A tyrosine on a strand of the target lay amid the binding site, with a tryptophan and a valine toward one side, helical phenylalanines toward the other, and charged residues around them. The target was a death-on-curing family toxin of a type II toxin-antitoxin system from Sphingosinicellaceae, and the binder was a nanobody.

Target sequence: MAEAIALPPLQAILDLHRQSIERFGGSHGLRDSGAVEAALARAEQLLAYGGPDVGIHAVAAAVGYSLAKIRHPFVDGNNRVAWFTMFVILRLNGFYLDAREVDATAVVLGVADGSVDEISLVTFLQANSWRVRA

Starting nanobody: DVQLQASGGGSVQAGGSLRLSCVASQNILDFDAMGWYRQVPGSQRERVALIAGEITKYAGSVEGRFTISRDNAKNSIYLQMNNLKPEDSAVYYCRAQKLFIYWGQGTQVTVSS

Folding the sequences together gives this model.
């Protein structure tokens, strides 16, 4: 019996953003809720049409890359929300993402400025996560 | 908010043992990971031991000598440190992670030759 990959609902990502702004500062604000929906839809398209080798790290990277590089749905904090959303996707699917804070910051800044492509992001997530049991 | 209180540091001769404790203000089952880090002045904090779900991880320099454990009833994690060496001298910090990372206050460990 295959286990379905779980994705966070839209509201969870909006809550991640709110919490991130409250903790780390920046301006509240959502420019485009459709952009968040589109990021989630990209993950769903990967699951539906990406073939048997699509794994959770690719799904998480697709959403994080979309938020940080492609869509920028929030006024502020898109990079942090991209990181936390990838963390939550991996956690929901039984993986713990752990990287040094400097490495996490560097990879998401690299995604945002174009120096880290989506495949490199997948590799980073694979190298910095492992399967856990609660 | 999450509060972590680390204790159990002190001075000990090389070869000795210490046990560090970290008490969390909330149920430690709610964290995705908890662990111990250490820092010498002028250096970055270094990961010593981590517990996440059923998995434990250790820095190579402490493997076989240190053991991380948890007691869910006391909302605590521990670091048993055996066969201590002078290079283990540092401030030891408890760390917990849920969405965010939380740090405890440090506890000083000093190992004399």
């Amino acid at each position: 019996m295959a286990e379905a990959i779980a994705l966070p609902p839209l509201q969870a990502i909006l809550d991640l953003h709110r919490q991130s702004i409250e903790r780390f500062g920046g301006s509240h604000g959502l420019r485009d809720s459709g952009a968040v929906e589109a990021a989630l839809a990209r993950a769903e398209q990967l699951l539906a049409y990406g073939g048997p080798d699509v794994g959770i790290h690719a799904v998480a990277a697709a959403v994080g890359y979309s938020l940080a590089k492609i869509r920028h749905p929030f006024v502020d904090g898109n990079n942090r929300v991209a990181w936390f959303t990838m963390f939550v996707i991996l956690r929901l699917n039984g993986f713990y993402l752990d990287a040094r804070e400097v490495d996490a910051t560097a990879v998401v800044l690299g995604v945002a400025d174009g120096s880290v492509d989506e495949i490199s992001l997948v590799t980073f997530l694979q190298a910095n996560s492992w399967r856990v049991r609660a | 908010d999450v509060q972590l209180q680390a204790s159990g540091g002190g001075s000990v001769q090389a070869g000795g043992s210490l046990r560090l404790s970290c008490v969390a203000s909330q149920n430690i089952l709610d964290f995705d990971a908890m662990g111990w880090y250490r820092q010498v002045p002028g250096s970055q904090r270094e990961r010593v031991a981590l517990i996440a779900g059923e998995i434990t991880k250790y820095a190579g320099s402490v493997e076989g000598r240190f053991t991380i454990s948890r007691d869910n009833a006391k909302n605590s994690i521990y670091l048993q440190m055996n066969n201590l060496k002078p290079e283990d001298s540092a401030v030891y910090y408890c760390r917990a992670q849920k969405l965010f990372i939380y740090w405890g206050q440090g506890t000083q460990v000093t190992v004399s030759s």

Residues are numbered sequentially along each chain, not by an antibody scheme. At the outset, all three CDR loops touched that tyrosine, Y96. CDR1 also met the target's F87 and R91, CDR2 covered W130 and V132, and CDR3 reached the helical surface around R23 and F84.

Each design was made from and compared with the baseline, the best design up to that point. All structures and effects described here came from computation, and none was measured in an experiment.

## Design 1: aspartate at 101

Changing I to D at position 101 in CDR3 was predicted to weaken binding. The isoleucine had rested against the target's E101 while its backbone hydrogen-bonded to the target's R23. With aspartate, the nanobody could not be placed reliably, so repulsion from E101 was only a plausible explanation. The starting design remained the baseline.

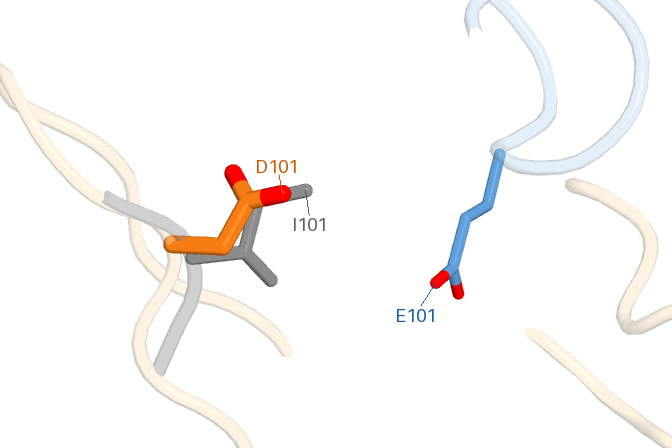
I to D at position 101 beside the target's E101, with the old side chain gray, the new one orange and the target residue blue. In every panel, a dashed line is a polar contact in that particular model; only those that persist from model to model count as bonds in the text.

## Design 2: aspartate at 53

G to D at position 53 in CDR2 was predicted to stabilize the complex. Glycine had only grazed the target's V132 and R133, whereas aspartate packed against V132 and formed a salt bridge with the target's R91. An acid probably suited this arginine-rich edge of the site, and the design became the baseline.

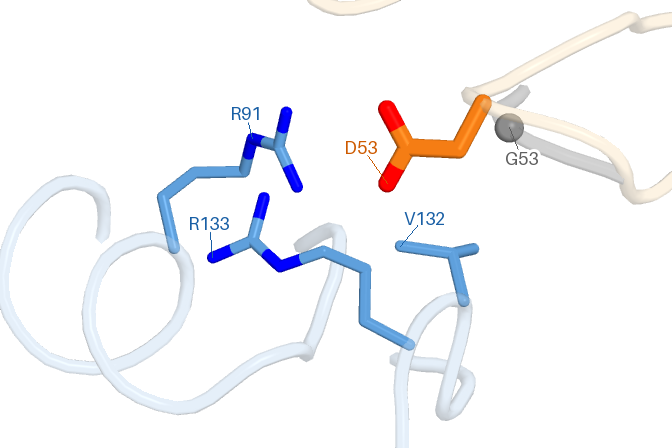
G to D at position 53, with the target's R91, V132 and R133.

## Design 3: glycine at 33

Predicted binding was essentially unchanged by A to G at position 33 in CDR1. Without its methyl group the residue scarcely reached the target's Y96, which also lost a hydrogen bond from the binder's R95 and packing from its Q97. The binder's F100 gained contact with the target's S20, perhaps in compensation. Alanine was retained.

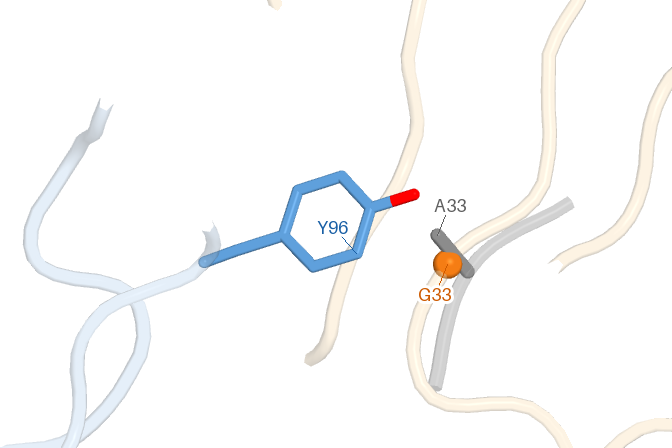
A to G at position 33, beside the target's Y96.

## Design 4: arginine at 29

L to R at position 29 in CDR1 left the predicted stability about the same. Neither side chain made lasting contact with the target, and the change was set aside.

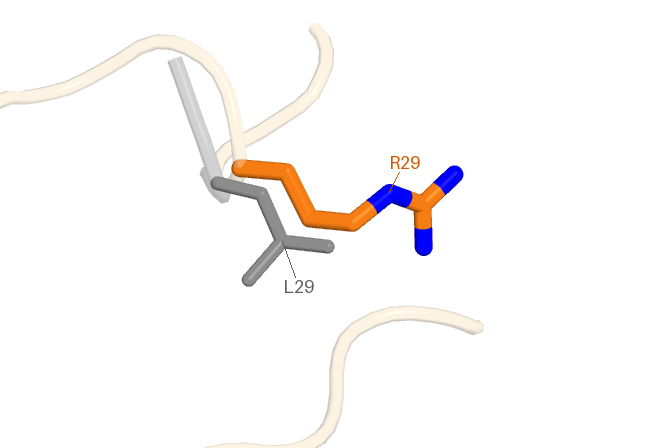
L to R at position 29, with no target residue near enough to draw.

## Design 5: leucine at 32

D to L at position 32 in CDR1 was predicted to destabilize the complex severely. Aspartate had packed against the target's F87 and R91 and formed a salt bridge with the latter. The leucine design gave no trustworthy bound structure. Losing the charge pair probably cost more than a hydrophobic side chain could repay, and aspartate stayed.

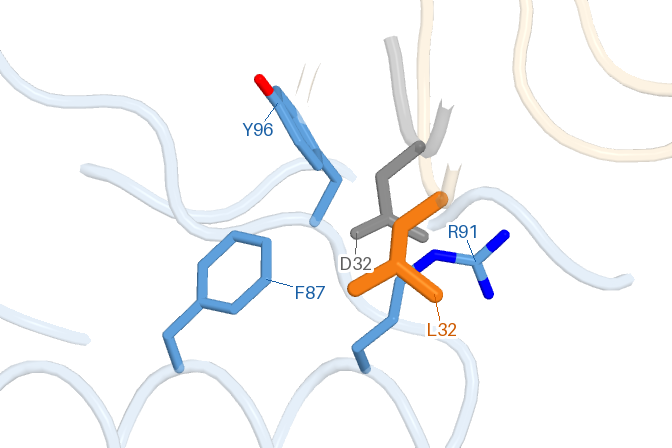
D to L at position 32, with the target's F87, R91 and Y96.

## Design 6: valine at 55

Trimming I to V at position 55 in CDR2 was predicted to strengthen binding. Both residues lay against the target's V132, so the contacts did not explain the gain, although the shorter branched side chain may have fitted more easily. Valine entered the baseline.

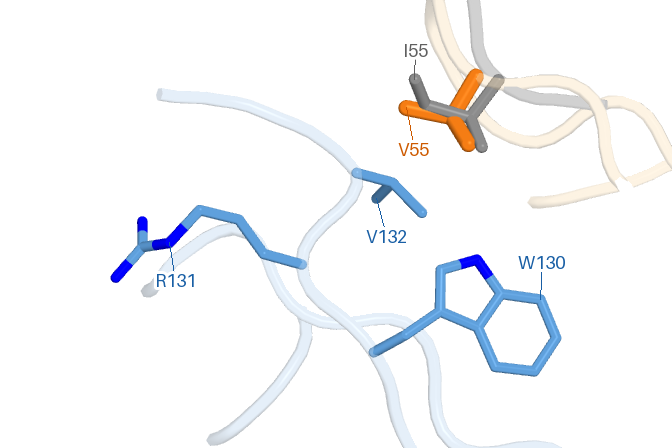
I to V at position 55, with the target's W130, R131 and V132.

## Design 7: glutamate at 97, lysine at 101

Two CDR3 changes, Q to E at position 97 and I to K at position 101, were together predicted to stabilize the complex. Glutamate preserved the packing against the target's F87 and Y96 and the hydrogen bond to Y96, though it brought a like charge near the target's D98. Lysine made a backbone hydrogen bond to the target's R23, which isoleucine only brushed in this baseline. The binder's L99 lost contact with the target's Q19.

A positive charge near the target's E101 may have helped, consistent with the poor result for aspartate at position 101, but neither change was tested alone. Both were carried forward.

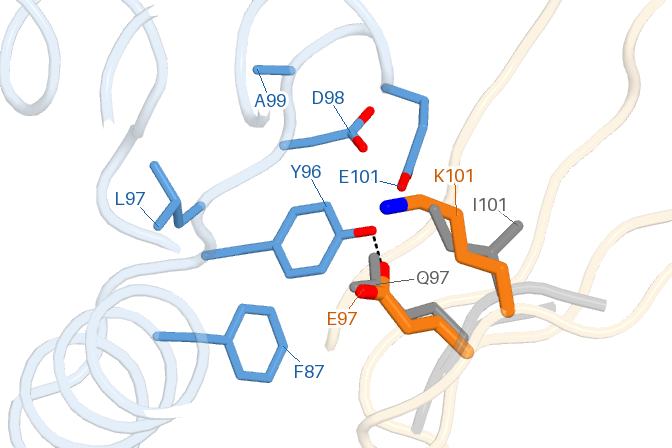
Q to E at position 97 and I to K at position 101, with target residues including F87, Y96, D98 and E101.

## Design 8: asparagine at 33, serine at 55

Combining A to N at position 33 with V to S at position 55 was predicted to weaken binding greatly. Both kept their packing and added hydrogen bonds, asparagine to the target's Y96 and serine to the backbone of its V132. However, the binder's A52 left Y96, and its R95 lost a salt bridge to the target's D98. The new bonds may not have repaid the cost of stripping water from polar groups, though the two effects could not be separated. Neither change was kept.

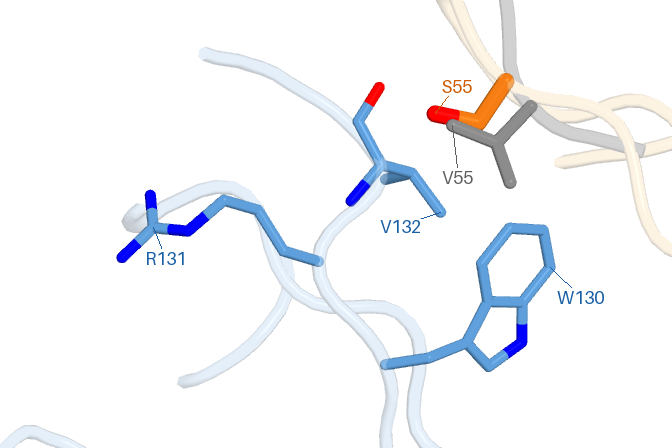
V to S at position 55, with the target's W130, R131 and V132.

## Design 9: glutamate at 53

Lengthening D to E at position 53 made little difference to predicted binding. Glutamate kept the contacts with the target's R91 and V132 and added a salt bridge to its R133. Negative charge apparently mattered more than reach, and the baseline kept aspartate.

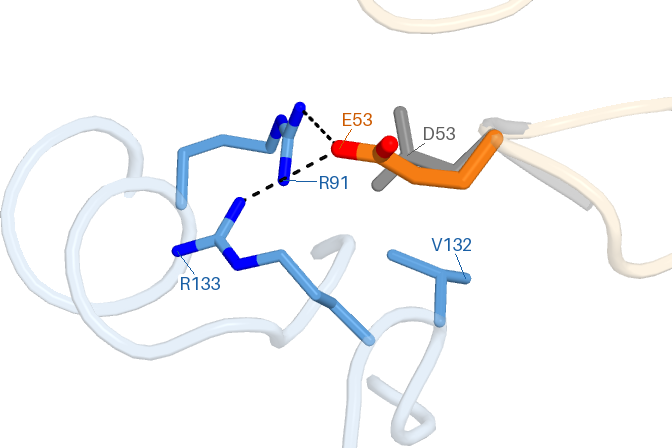
D to E at position 53, with the target's R91, V132 and R133.

## Design 10: proline at 50, lysine at 99

L to P at position 50 in CDR2, together with L to K at position 99 in CDR3, was predicted to destabilize the complex sharply. On the target, proline held W130 but lost Y96, while lysine held L16 but lost F84. Salt bridges from the binder's D32 and R47 to the target's R91 and D98 gave way to hydrogen bonds. Either change could have done the damage, and both leucines stayed.

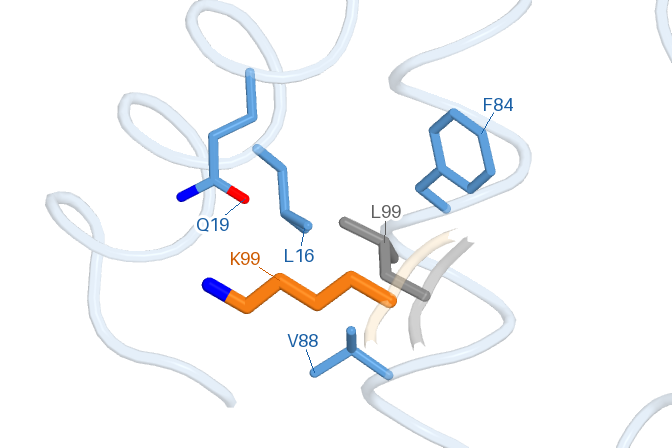
L to K at position 99, with the target's L16, Q19, F84 and V88.

## Design 11: tyrosine at 97

E to Y at position 97 was predicted to weaken binding substantially. Glutamate had fitted against the target's F87 and Y96 and hydrogen-bonded to Y96. No dependable arrangement emerged with tyrosine, whose rigid ring may have been too bulky for a space that accepted glutamine and glutamate. The baseline stood.

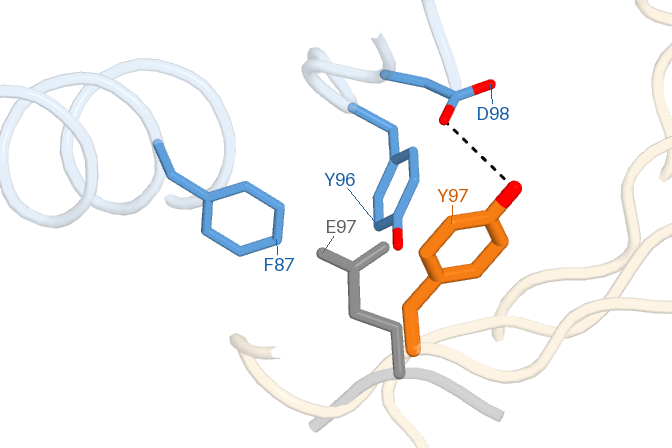
E to Y at position 97, with the target's F87, Y96 and D98.

## Design 12: phenylalanine at 52

A large destabilization was predicted for A to F at position 52 in CDR2. Alanine had touched the target's Y96 and V132, and phenylalanine reached its W130 as well, but the binder's L50 lost both Y96 and W130. The ring seemed to gain its contact by displacing a neighbor, and it was not adopted.

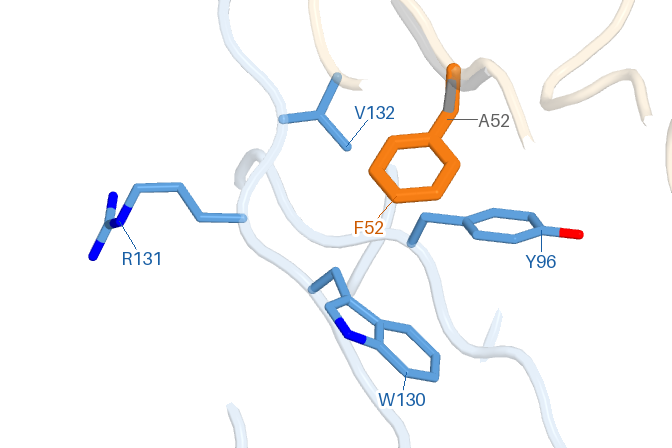
A to F at position 52, with the target's Y96, W130, R131 and V132.

## Design 13: tryptophan at 50

L to W at position 50 was predicted neither to strengthen nor to weaken binding appreciably. Tryptophan maintained the packing against the target's Y96 and W130 and extended to its V132. There appeared to be room for a larger hydrophobic group but no reward for it, so leucine remained.

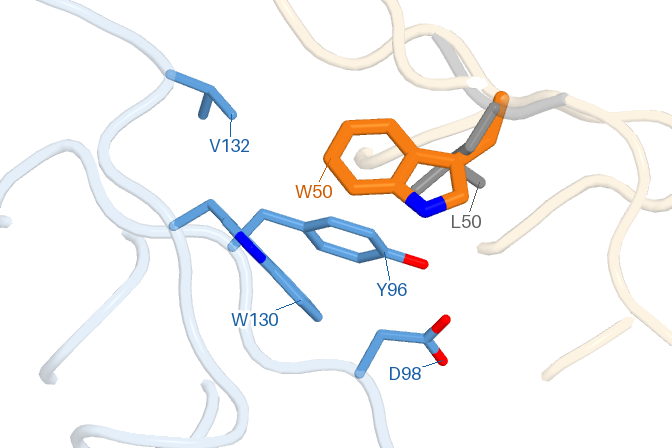
L to W at position 50, with the target's Y96, D98, W130 and V132.

## Design 14: isoleucine at 52

A to I at position 52 was predicted to destabilize the complex. Like phenylalanine, isoleucine added contact with the target's W130 at its neighbors' expense: the binder's D32, L50 and D53 lost their packing against the target's F87, Y96 and V132, respectively. New framework contacts did not make up the difference. Crowding again seemed likely, and alanine stayed.

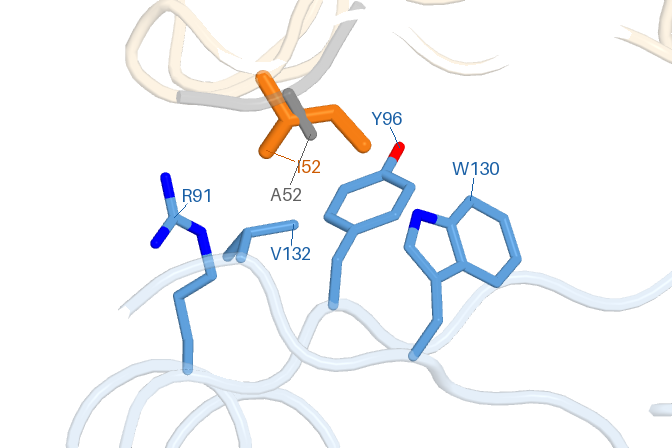
A to I at position 52, with the target's R91, Y96, W130 and V132.

## Design 15: arginine at 29

Made again on a baseline that now held V55, E97 and K101, L to R at position 29 was predicted to strengthen binding. The position still had no persistent target contact. Elsewhere, the binder's K101 gained a salt bridge with the target's E101, and its E97 no longer lay near the target's D98, while its R95 lost bonds to Y96 and D98. Any benefit was presumably indirect, and the contacts did not show how arginine produced it. The change was kept.

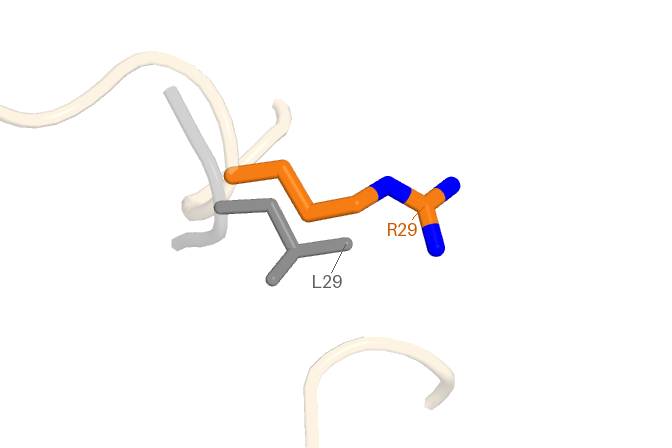
L to R at position 29, with no target residue close enough to appear.

## Design 16: arginine at 50

L to R at position 50 was predicted to weaken binding severely. Leucine had lain against the target's Y96 and W130, and with arginine no reliable complex could be modelled. Since tryptophan had been tolerated, charge was a likelier cause than size. The baseline was unchanged.

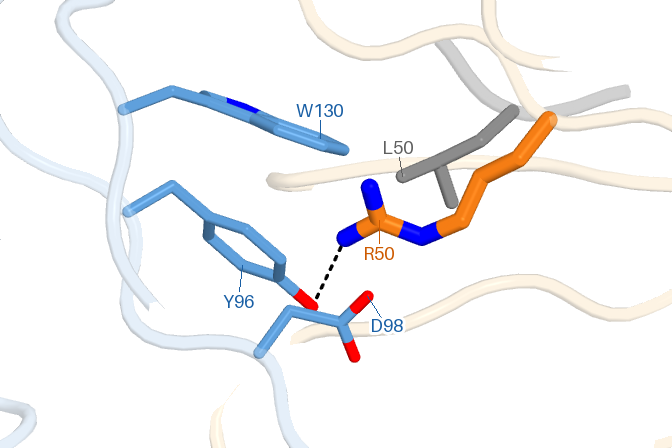
L to R at position 50, with the target's Y96, D98 and W130.

## The resulting interface

Design 15 was the best overall, with a confidently modelled interface and far stronger predicted binding than the start. It carried L to R at position 29, G to D at 53, I to V at 55, Q to E at 97 and I to K at 101.

Final nanobody: DVQLQASGGGSVQAGGSLRLSCVASQNIRDFDAMGWYRQVPGSQRERVALIADEVTKYAGSVEGRFTISRDNAKNSIYLQMNNLKPEDSAVYYCRAEKLFKYWGQGTQVTVSS

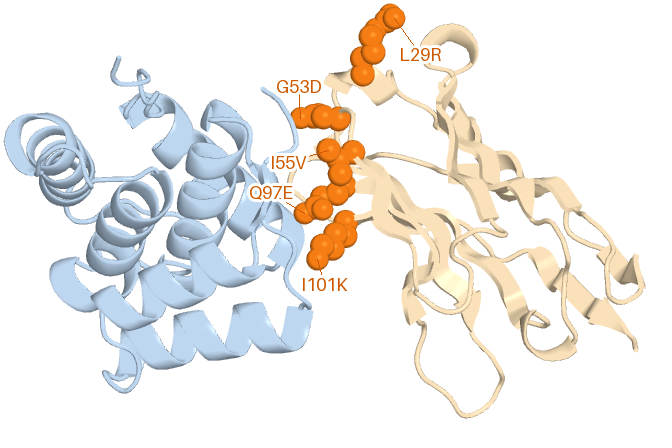
The whole final complex, with the target pale blue, the binder pale orange and the side chains that differ from the start as orange spheres.

The predictions favored a closely fitted hydrophobic surface over the target's Y96, W130 and V132: leucine or tryptophan at binder position 50, a small alanine at 52 and valine at 55. They favored acids at 32 and 53 facing the target's R91, and a slender hydrogen-bonding residue at 97 beside Y96. Lysine at 101, opposite the target's E101, was favored in combination with glutamate at 97, and arginine at 29 only in the later background. The binder's L99, F100 and Y102 covered the helical surface, and its R47 paired with the target's D98, though none was varied alone.

The predictions disfavored bulk at 52 or 97, arginine at 50, aspartate at 101 and loss of the acid at 32, as well as the polar pair at 33 and 55 and proline at 50 combined with lysine at 99. On this target, they favored matching charges and preserving neighboring packing over simply adding contacts.